Target, an acyl carrier protein from Pseudomonas: MRSRLYIAFQLQWILASFLEQSLHRIQPNVTLDELGADSFDVVELQAIVEETFSISIPRQIRTYTTFADLVELVCSLLPPR

Starting binder, a nanobody: QVQLVESGGGLVQPGGSLRLSCVASGFTSTSYFSNWFRQAPGKEREFVAGVTSSGSKTYYADSVKGRFTVSRDDAKNTVYLQMNSLKPEDTGVYYCKRFDIVRIELLWGQGTQVTVSS

Backbone model:
């Protein structure tokens, strides 16, 4: 069983590593562009998240997507436990 | 430990071509995303091209679309950037980057110089 907390932690590490940011900058209301992501970064990040969690995200993640939005999106797309 | 080494840079006239290689040594995992970036003196590093873990999706900056092609050869643990119709504004140090999705690890190469000048 993958808890929301575990998913959030995993996503936080991915964002920090991919965008070269400190982990403490990854707060619930921070947007991807505030973390330095441009439109190309967001496209690549979506593909990274899809492969990492074996999910298919039906709508494009935007630069204004928040960390909390991303956690909720991934949690909603994971298969039954 | 994985290390990334770029090669293939050099001096070329406008309109010419170069092929850059990014070879990974050590671990041979194919579970990574790979990008090319470039940086001209006094400017910020900019995205050039990228390829996904499967190789099925590629991405390009608008400034290089139609002229550059990124590809992978997993048997050689190598990512390529074919650069055609080179322009002086393509001059810079080209870096390859990998994001390993299993290790959650970002790796940068040391860079290779590309100079487009008459």
């Amino acid at each position: 069983m993958r808890s929301r907390l575990y998913i959030a932690f995993q996503l936080q590490w991915i964002l920090a590593s991919f965008l070269e940011q400190s982990l403490h900058r990854i707060q619930p209301n921070v947007t991807l562009d505030e973390l330095g992501a441009d439109s190309f970064d967001v496209v690549e990040l979506q593909a990274i998240v899809e492969e990492t969690f074996s999910i298919s995200i039906p709508r494009q993640i935007r630069t204004y997507t928040t960390f909390a939005d991303l956690v909720e999106l991934v949690c909603s797309l994971l298969p039954p436990r | 430990q994985v290390q990334l080494v770029e090669s293939g840079g050099g001096l070329v006239q406008p309109g010419g071509s170069l092929r850059l290689s990014c070879v990974a040594s050590g671990f041979t995992s194919t579970s990574y995303f790979s990008n090319w970036f470039r940086q001209a003196p006094g400017k910020e590093r900019e995205f050039v091209a990228g390829v996904t873990s499967s190789g099925s999706k590629t991405y390009y900056a608008d400034s290089v679309k139609g002229r550059f092609t990124v590809s992978r050869d997993d048997a050689k643990n190598t990512v390529y950037l074919q650069m055609n119709s080179l322009k002086p504004e393509d001059t810079g140090v080209y870096y390859c980057k990998r994001f390993d999705i299993v290790r959650i690890e970002l790796l940068w190469g040391q860079g290779t110089q590309v100079t487009v000048s008459s």

The site is largely helical. It combines hydrophobic target residues (Trp13, Ile14, Phe18, Phe40, Val43, Ala47, Ile48) with polar Ser17 and acidic Glu20, Glu44 and Glu51. The nanobody, numbered sequentially rather than by an antibody scheme, meets it with all three CDR loops and some framework. Every structure and binding change here is a computational prediction, not an observation. Each trial is compared with the parent sequence, the best design up to that point.

## Trial 1

Q: What does p.Phe33Lys do in the binder's CDR1?

A: Predicted affinity decreases sharply. Phe33 packs against target Glu44, Ala47, Ile48 and Glu51, whereas lysine yields no reliable pose. Despite the nearby acids, a charge may be costly beside Ala47 and Ile48.

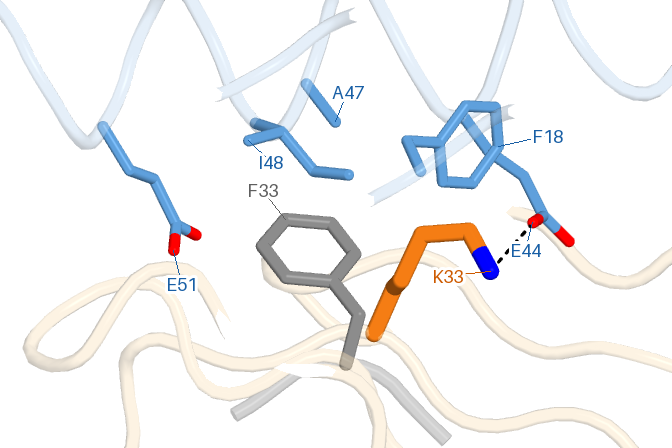
The p.Phe33Lys site, old side chain gray and new orange, with target Glu44, Ala47, Ile48 and Glu51 in blue. Throughout, dashed lines are the polar contacts of just the one model drawn; only those that persist from model to model count as bonds in the text.

## Trial 2

Q: How does p.Phe33Tyr fare?

A: It brings a large predicted loss, and the binder cannot be placed with confidence. Tyrosine adds only a hydroxyl, so the spot Phe33 fills may lack room or a partner for it.

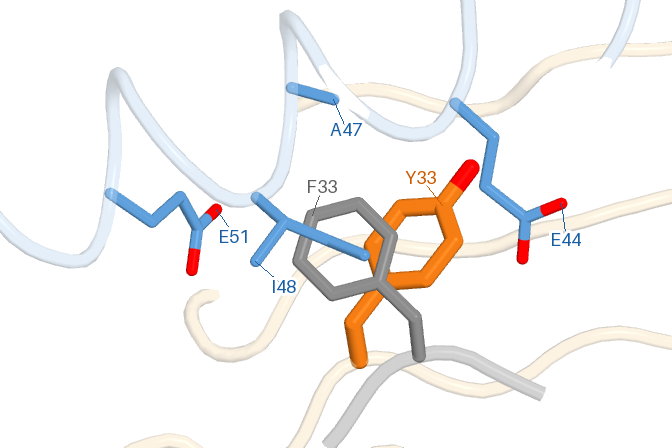
Mutation p.Phe33Tyr beside target Glu44, Ala47, Ile48 and Glu51.

## Trial 3

Q: What follows from p.Leu106Phe in CDR3?

A: The modelled interface deteriorates greatly. Leu106 rests against target Glu20, and with phenylalanine no dependable pose emerges. The rigid ring may be too bulky here.

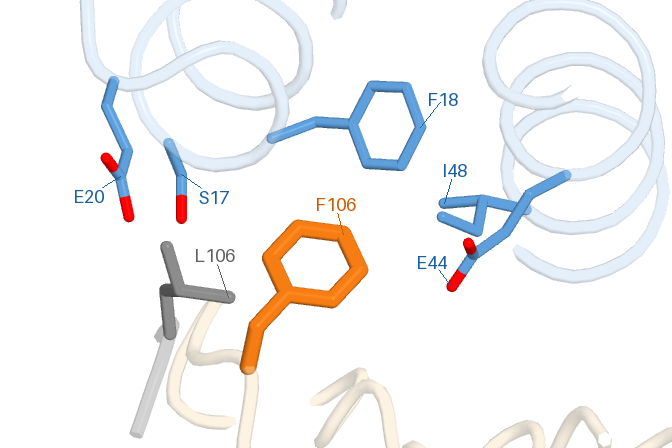
Mutation p.Leu106Phe near target Ser17, Phe18 and Glu20.

## Trial 4

Q: What about p.Ile104Glu, also in CDR3?

A: Predicted affinity decreases steeply. Ile104 lies on target Trp13 and Ile14, while glutamate leaves the pose uncertain. A carboxylate probably suits this oily patch poorly.

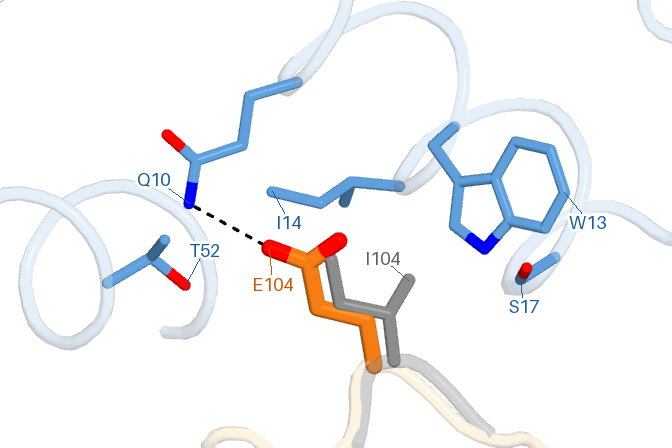
Mutation p.Ile104Glu near target Trp13, Ile14 and Ser17.

## Trial 5

Q: What is the effect of p.Lys97Asn at the base of CDR3?

A: A large predicted loss results. Lys97 only grazes target Phe18 and Glu44, yet asparagine gives no trustworthy pose. A long, positive side chain near Glu44 may matter more than these faint contacts suggest.

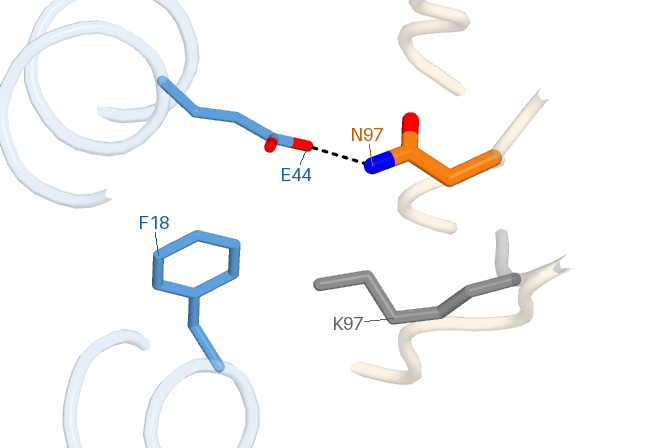
Mutation p.Lys97Asn with target Phe18 and Glu44.

## Trial 6

Q: What does p.Thr52Tyr do in CDR2?

A: The modelled interface improves. Thr52 hardly reaches target Glu51, but tyrosine packs on Ala47, plausibly covering surface that the shorter residue leaves exposed. Tyr52 joins the parent sequence.

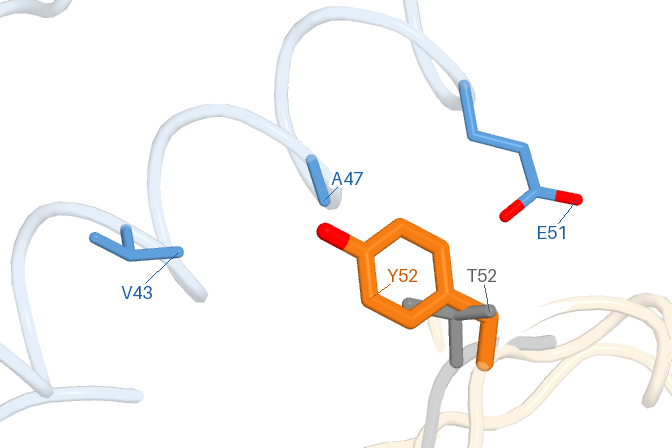
Mutation p.Thr52Tyr beside target Val43, Ala47 and Glu51.

## Trial 7

Q: How does p.Arg103Lys in CDR3 compare?

A: Predicted affinity is essentially unchanged. Both residues are positive and neither holds a lasting contact with the target. Arg103 stays.

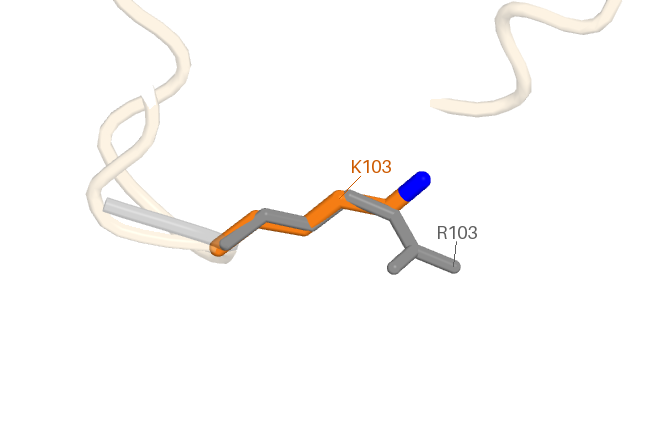
Mutation p.Arg103Lys, with no target residue near enough to draw.

## Trial 8

Q: What happens with p.Ile101Pro in CDR3?

A: The modelled interface deteriorates badly. Ile101 packs against target Glu51, and proline produces no convincing pose. Its ring constrains the backbone and may distort the loop.

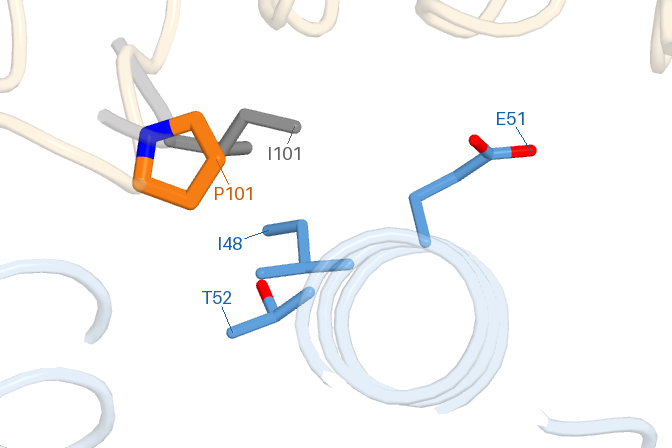
Mutation p.Ile101Pro near target Ile48, Glu51 and Thr52.

## Trial 9

Q: What does p.Phe33Val bring?

A: There is no clear predicted gain or loss. Valine keeps the packing on target Ala47, Ile48 and Glu51. Binder Asn35 gains packing on Glu44, binder Tyr59 gains packing on Val43, and binder Ser53 adds a backbone hydrogen bond to Glu51. The ring appears dispensable, but the parent sequence retains Phe33.

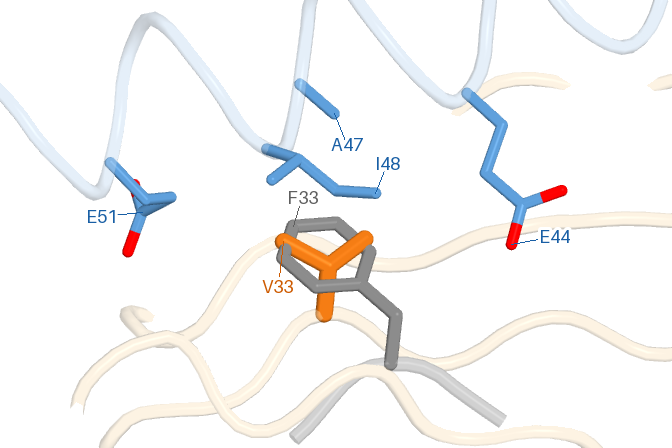
Mutation p.Phe33Val with target Glu44, Ala47, Ile48 and Glu51.

## Trial 10

Q: And p.Ile104Leu?

A: The modelled interface holds steady. Either isomer packs on target Trp13 and Ile14 and makes a backbone hydrogen bond to Ser17, so hydrophobic character seems to count more than branching. Ile104 remains.

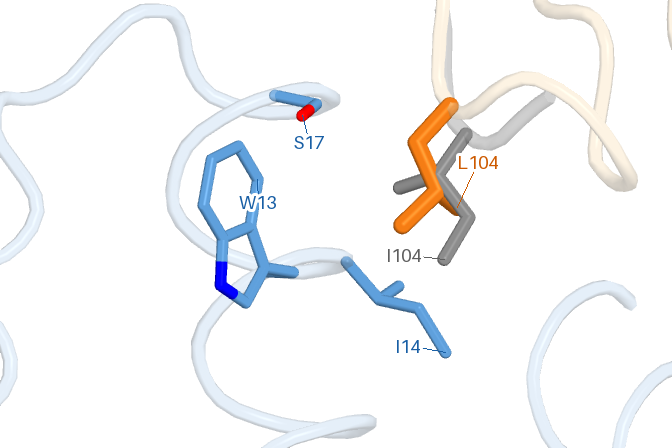
Mutation p.Ile104Leu against target Trp13, Ile14 and Ser17.

## Trial 11

Q: What comes of p.Lys97Arg?

A: Predicted affinity increases. In the current parent sequence Lys97 forms a salt bridge with target Glu44. Arginine keeps it, and binder Leu106 gains packing on target Phe18. The broad guanidinium group may engage the carboxylate better. Arg97 is carried forward.

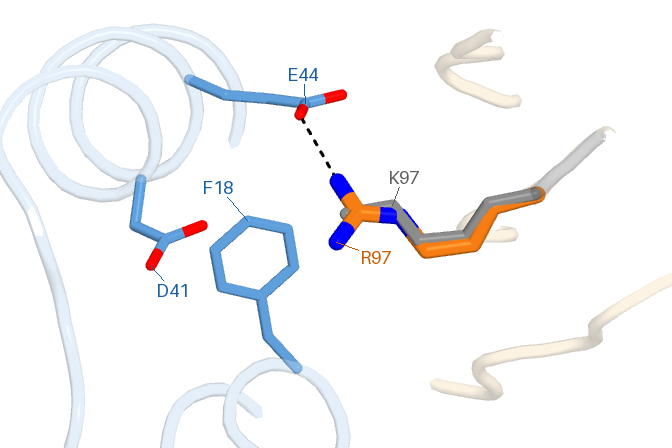
Mutation p.Lys97Arg near target Phe18, Asp41 and Glu44.

## Trial 12

Q: How does p.Ile101His turn out?

A: The predicted loss is large. Ile101 now touches target Ile48 and Glu51, but histidine reaches only Glu51, and binder Leu106 loses its backbone hydrogen bond to Ser17. Taken with proline, this suggests the position needs an aliphatic side chain of isoleucine's reach.

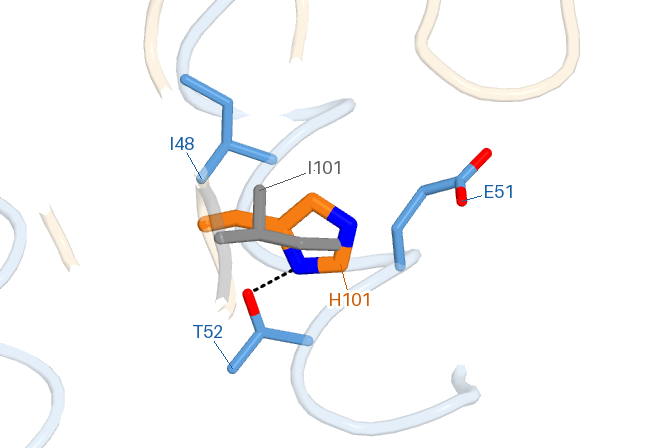
Mutation p.Ile101His beside target Ile48, Glu51 and Thr52.

## Trial 13

Q: What does p.Tyr59Gln do in CDR2?

A: It gives a predicted gain. Tyr59 hydrogen-bonds to target Glu44, whereas glutamine bonds to the backbone of Phe40 and packs on Phe40 and Val43. This fit apparently outweighs losing both the old bond and binder Leu106's packing on Phe18. Gln59 is kept.

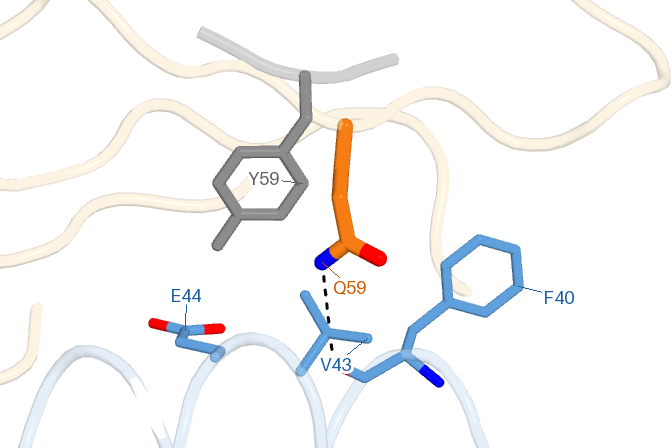
Mutation p.Tyr59Gln with target Phe40, Val43 and Glu44.

## Trial 14

Q: What does p.Arg97Lys do in this background?

A: Predicted affinity decreases. Arginine's salt bridge to target Glu44 disappears, and lysine merely brushes Phe18. Arginine seems to hold that bridge more dependably, and it stays.

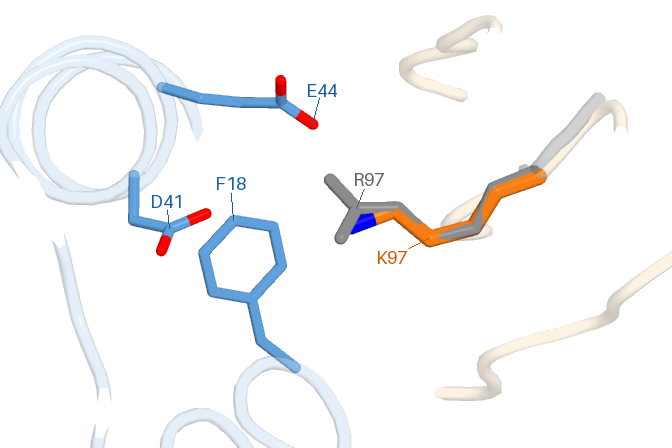
Mutation p.Arg97Lys near target Phe18, Asp41 and Glu44.

## Trial 15

Q: What results from p.Tyr52Thr + p.Ser56Gly + p.Leu106Gln?

A: The modelled interface deteriorates severely, leaving no credible pose. In the parent sequence, Tyr52 packs on target Ala47, Ser56 has no stable contact, and Leu106 packs on Glu20 with a backbone hydrogen bond to Ser17. Undoing Tyr52 plausibly contributes, but the three effects cannot be separated.

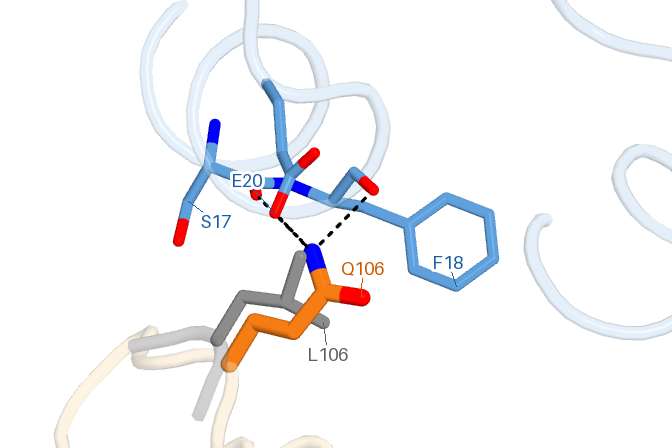
The p.Leu106Gln mutation near target Ser17, Phe18 and Glu20.

## Trial 16

Q: How does p.Leu106Phe fare in the present parent sequence?

A: Predicted affinity decreases greatly. Phenylalanine packs on target Phe18 and Glu20, but the backbone bond to Ser17 goes and the binder shifts. Binder Phe33 trades Ala47 and Ile48 for Phe18, and binder Asn35 loses its hydrogen bond to Glu44. New contacts from binder Thr30 to Glu51 and binder Tyr52 to Phe40 evidently do not compensate.

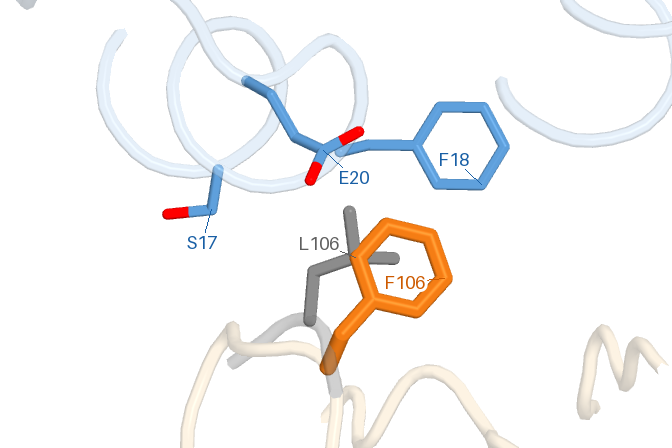
Mutation p.Leu106Phe with target Ser17, Phe18 and Glu20.

## Trial 17

Q: What about p.Phe33Ile?

A: A large predicted loss follows. Isoleucine keeps target Ala47 and Ile48 but not Glu44. Binder Trp108 loses its hydrogen bond to Glu20, while binder Arg97 gains packing on Phe18. These contacts do not readily explain the drop, given that valine is tolerated in an earlier parent sequence.

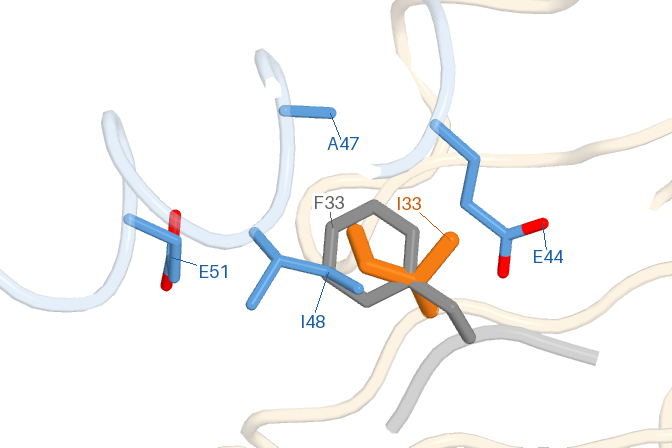
Mutation p.Phe33Ile beside target Glu44, Ala47, Ile48 and Glu51.

## Trial 18

Q: What does p.Phe33Val + p.Ser34Pro + p.Ile104Leu do?

A: The modelled interface improves. Val33 gives up Phe33's contacts, and binder Tyr32 steps in, hydrogen-bonding to target Glu44 and packing on Glu44 and Ala47. Neither Ser34 nor Pro34 steadily touches the target. Leu104 keeps Trp13 and the backbone bond to Ser17 but loses Ile14. Hydrogen bonds from binder Ser53 to Glu51 and binder Trp108 to Glu20 also go.

Proline may reshape CDR1, but it is never tested alone, and the other two mutations are individually neutral in an earlier background, so none can take the credit. All three are kept.

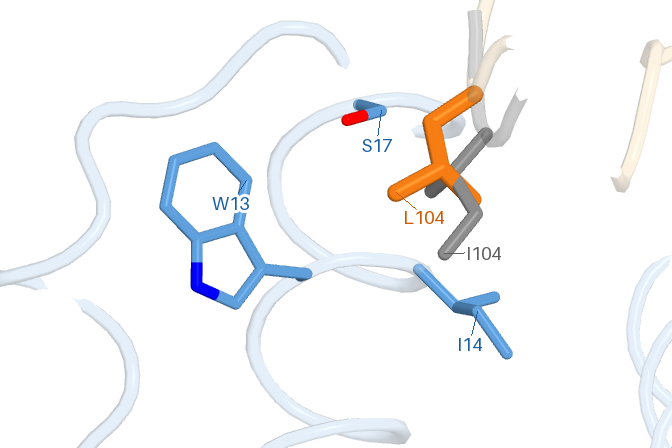
The p.Ile104Leu mutation near target Trp13, Ile14 and Ser17.

## The resulting design

The best design carries p.Phe33Val + p.Ser34Pro + p.Thr52Tyr + p.Tyr59Gln + p.Lys97Arg + p.Ile104Leu. Its interface is modelled with confidence, and its predicted gain over the start is large.

Final sequence: QVQLVESGGGLVQPGGSLRLSCVASGFTSTSYVPNWFRQAPGKEREFVAGVYSSGSKTQYADSVKGRFTVSRDDAKNTVYLQMNSLKPEDTGVYYCRRFDIVRLELLWGQGTQVTVSS

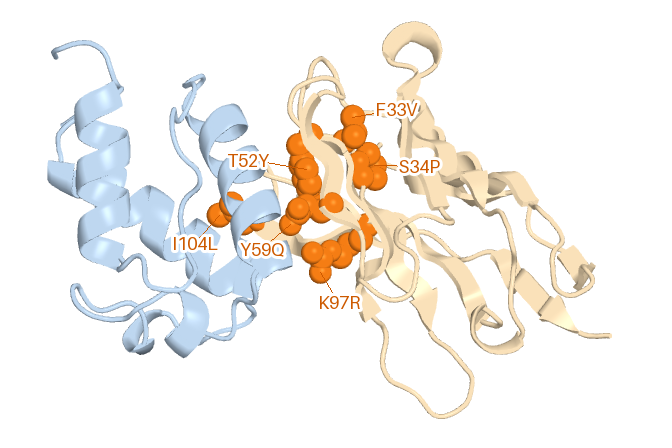
The whole final complex, target pale blue and binder pale orange, with side chains that differ from the start as orange spheres.

## What the target wants

The predictions favor positive and hydrogen-bonding partners for the target's acids. Glu44 takes a salt bridge from binder Arg97, which is preferred to lysine, and hydrogen bonds from binder Tyr32 and Asn35. Glu51 pairs with binder Arg98 and Thr30.

They also favor well-fitted cover for the hydrophobic surfaces. Binder Phe99 lies across target Ile14, Phe18 and Ile48, and binder Tyr32 covers Ala47 and Ile48. Binder Phe47, Tyr52 and Gln59 together cover target Phe40 and Val43. In CDR3, aliphatic residues do best among those tried: isoleucine at 101, leucine or isoleucine at 104 against target Trp13, and leucine at 106 against target Phe18 and Glu20.

The binder substitutions to avoid, by these predictions, are asparagine at 97, proline or histidine at 101, glutamate at 104 and phenylalanine at 106. Position 33 accepts phenylalanine or valine but not lysine, tyrosine or isoleucine in the backgrounds tried, so chemical similarity alone is a poor guide there.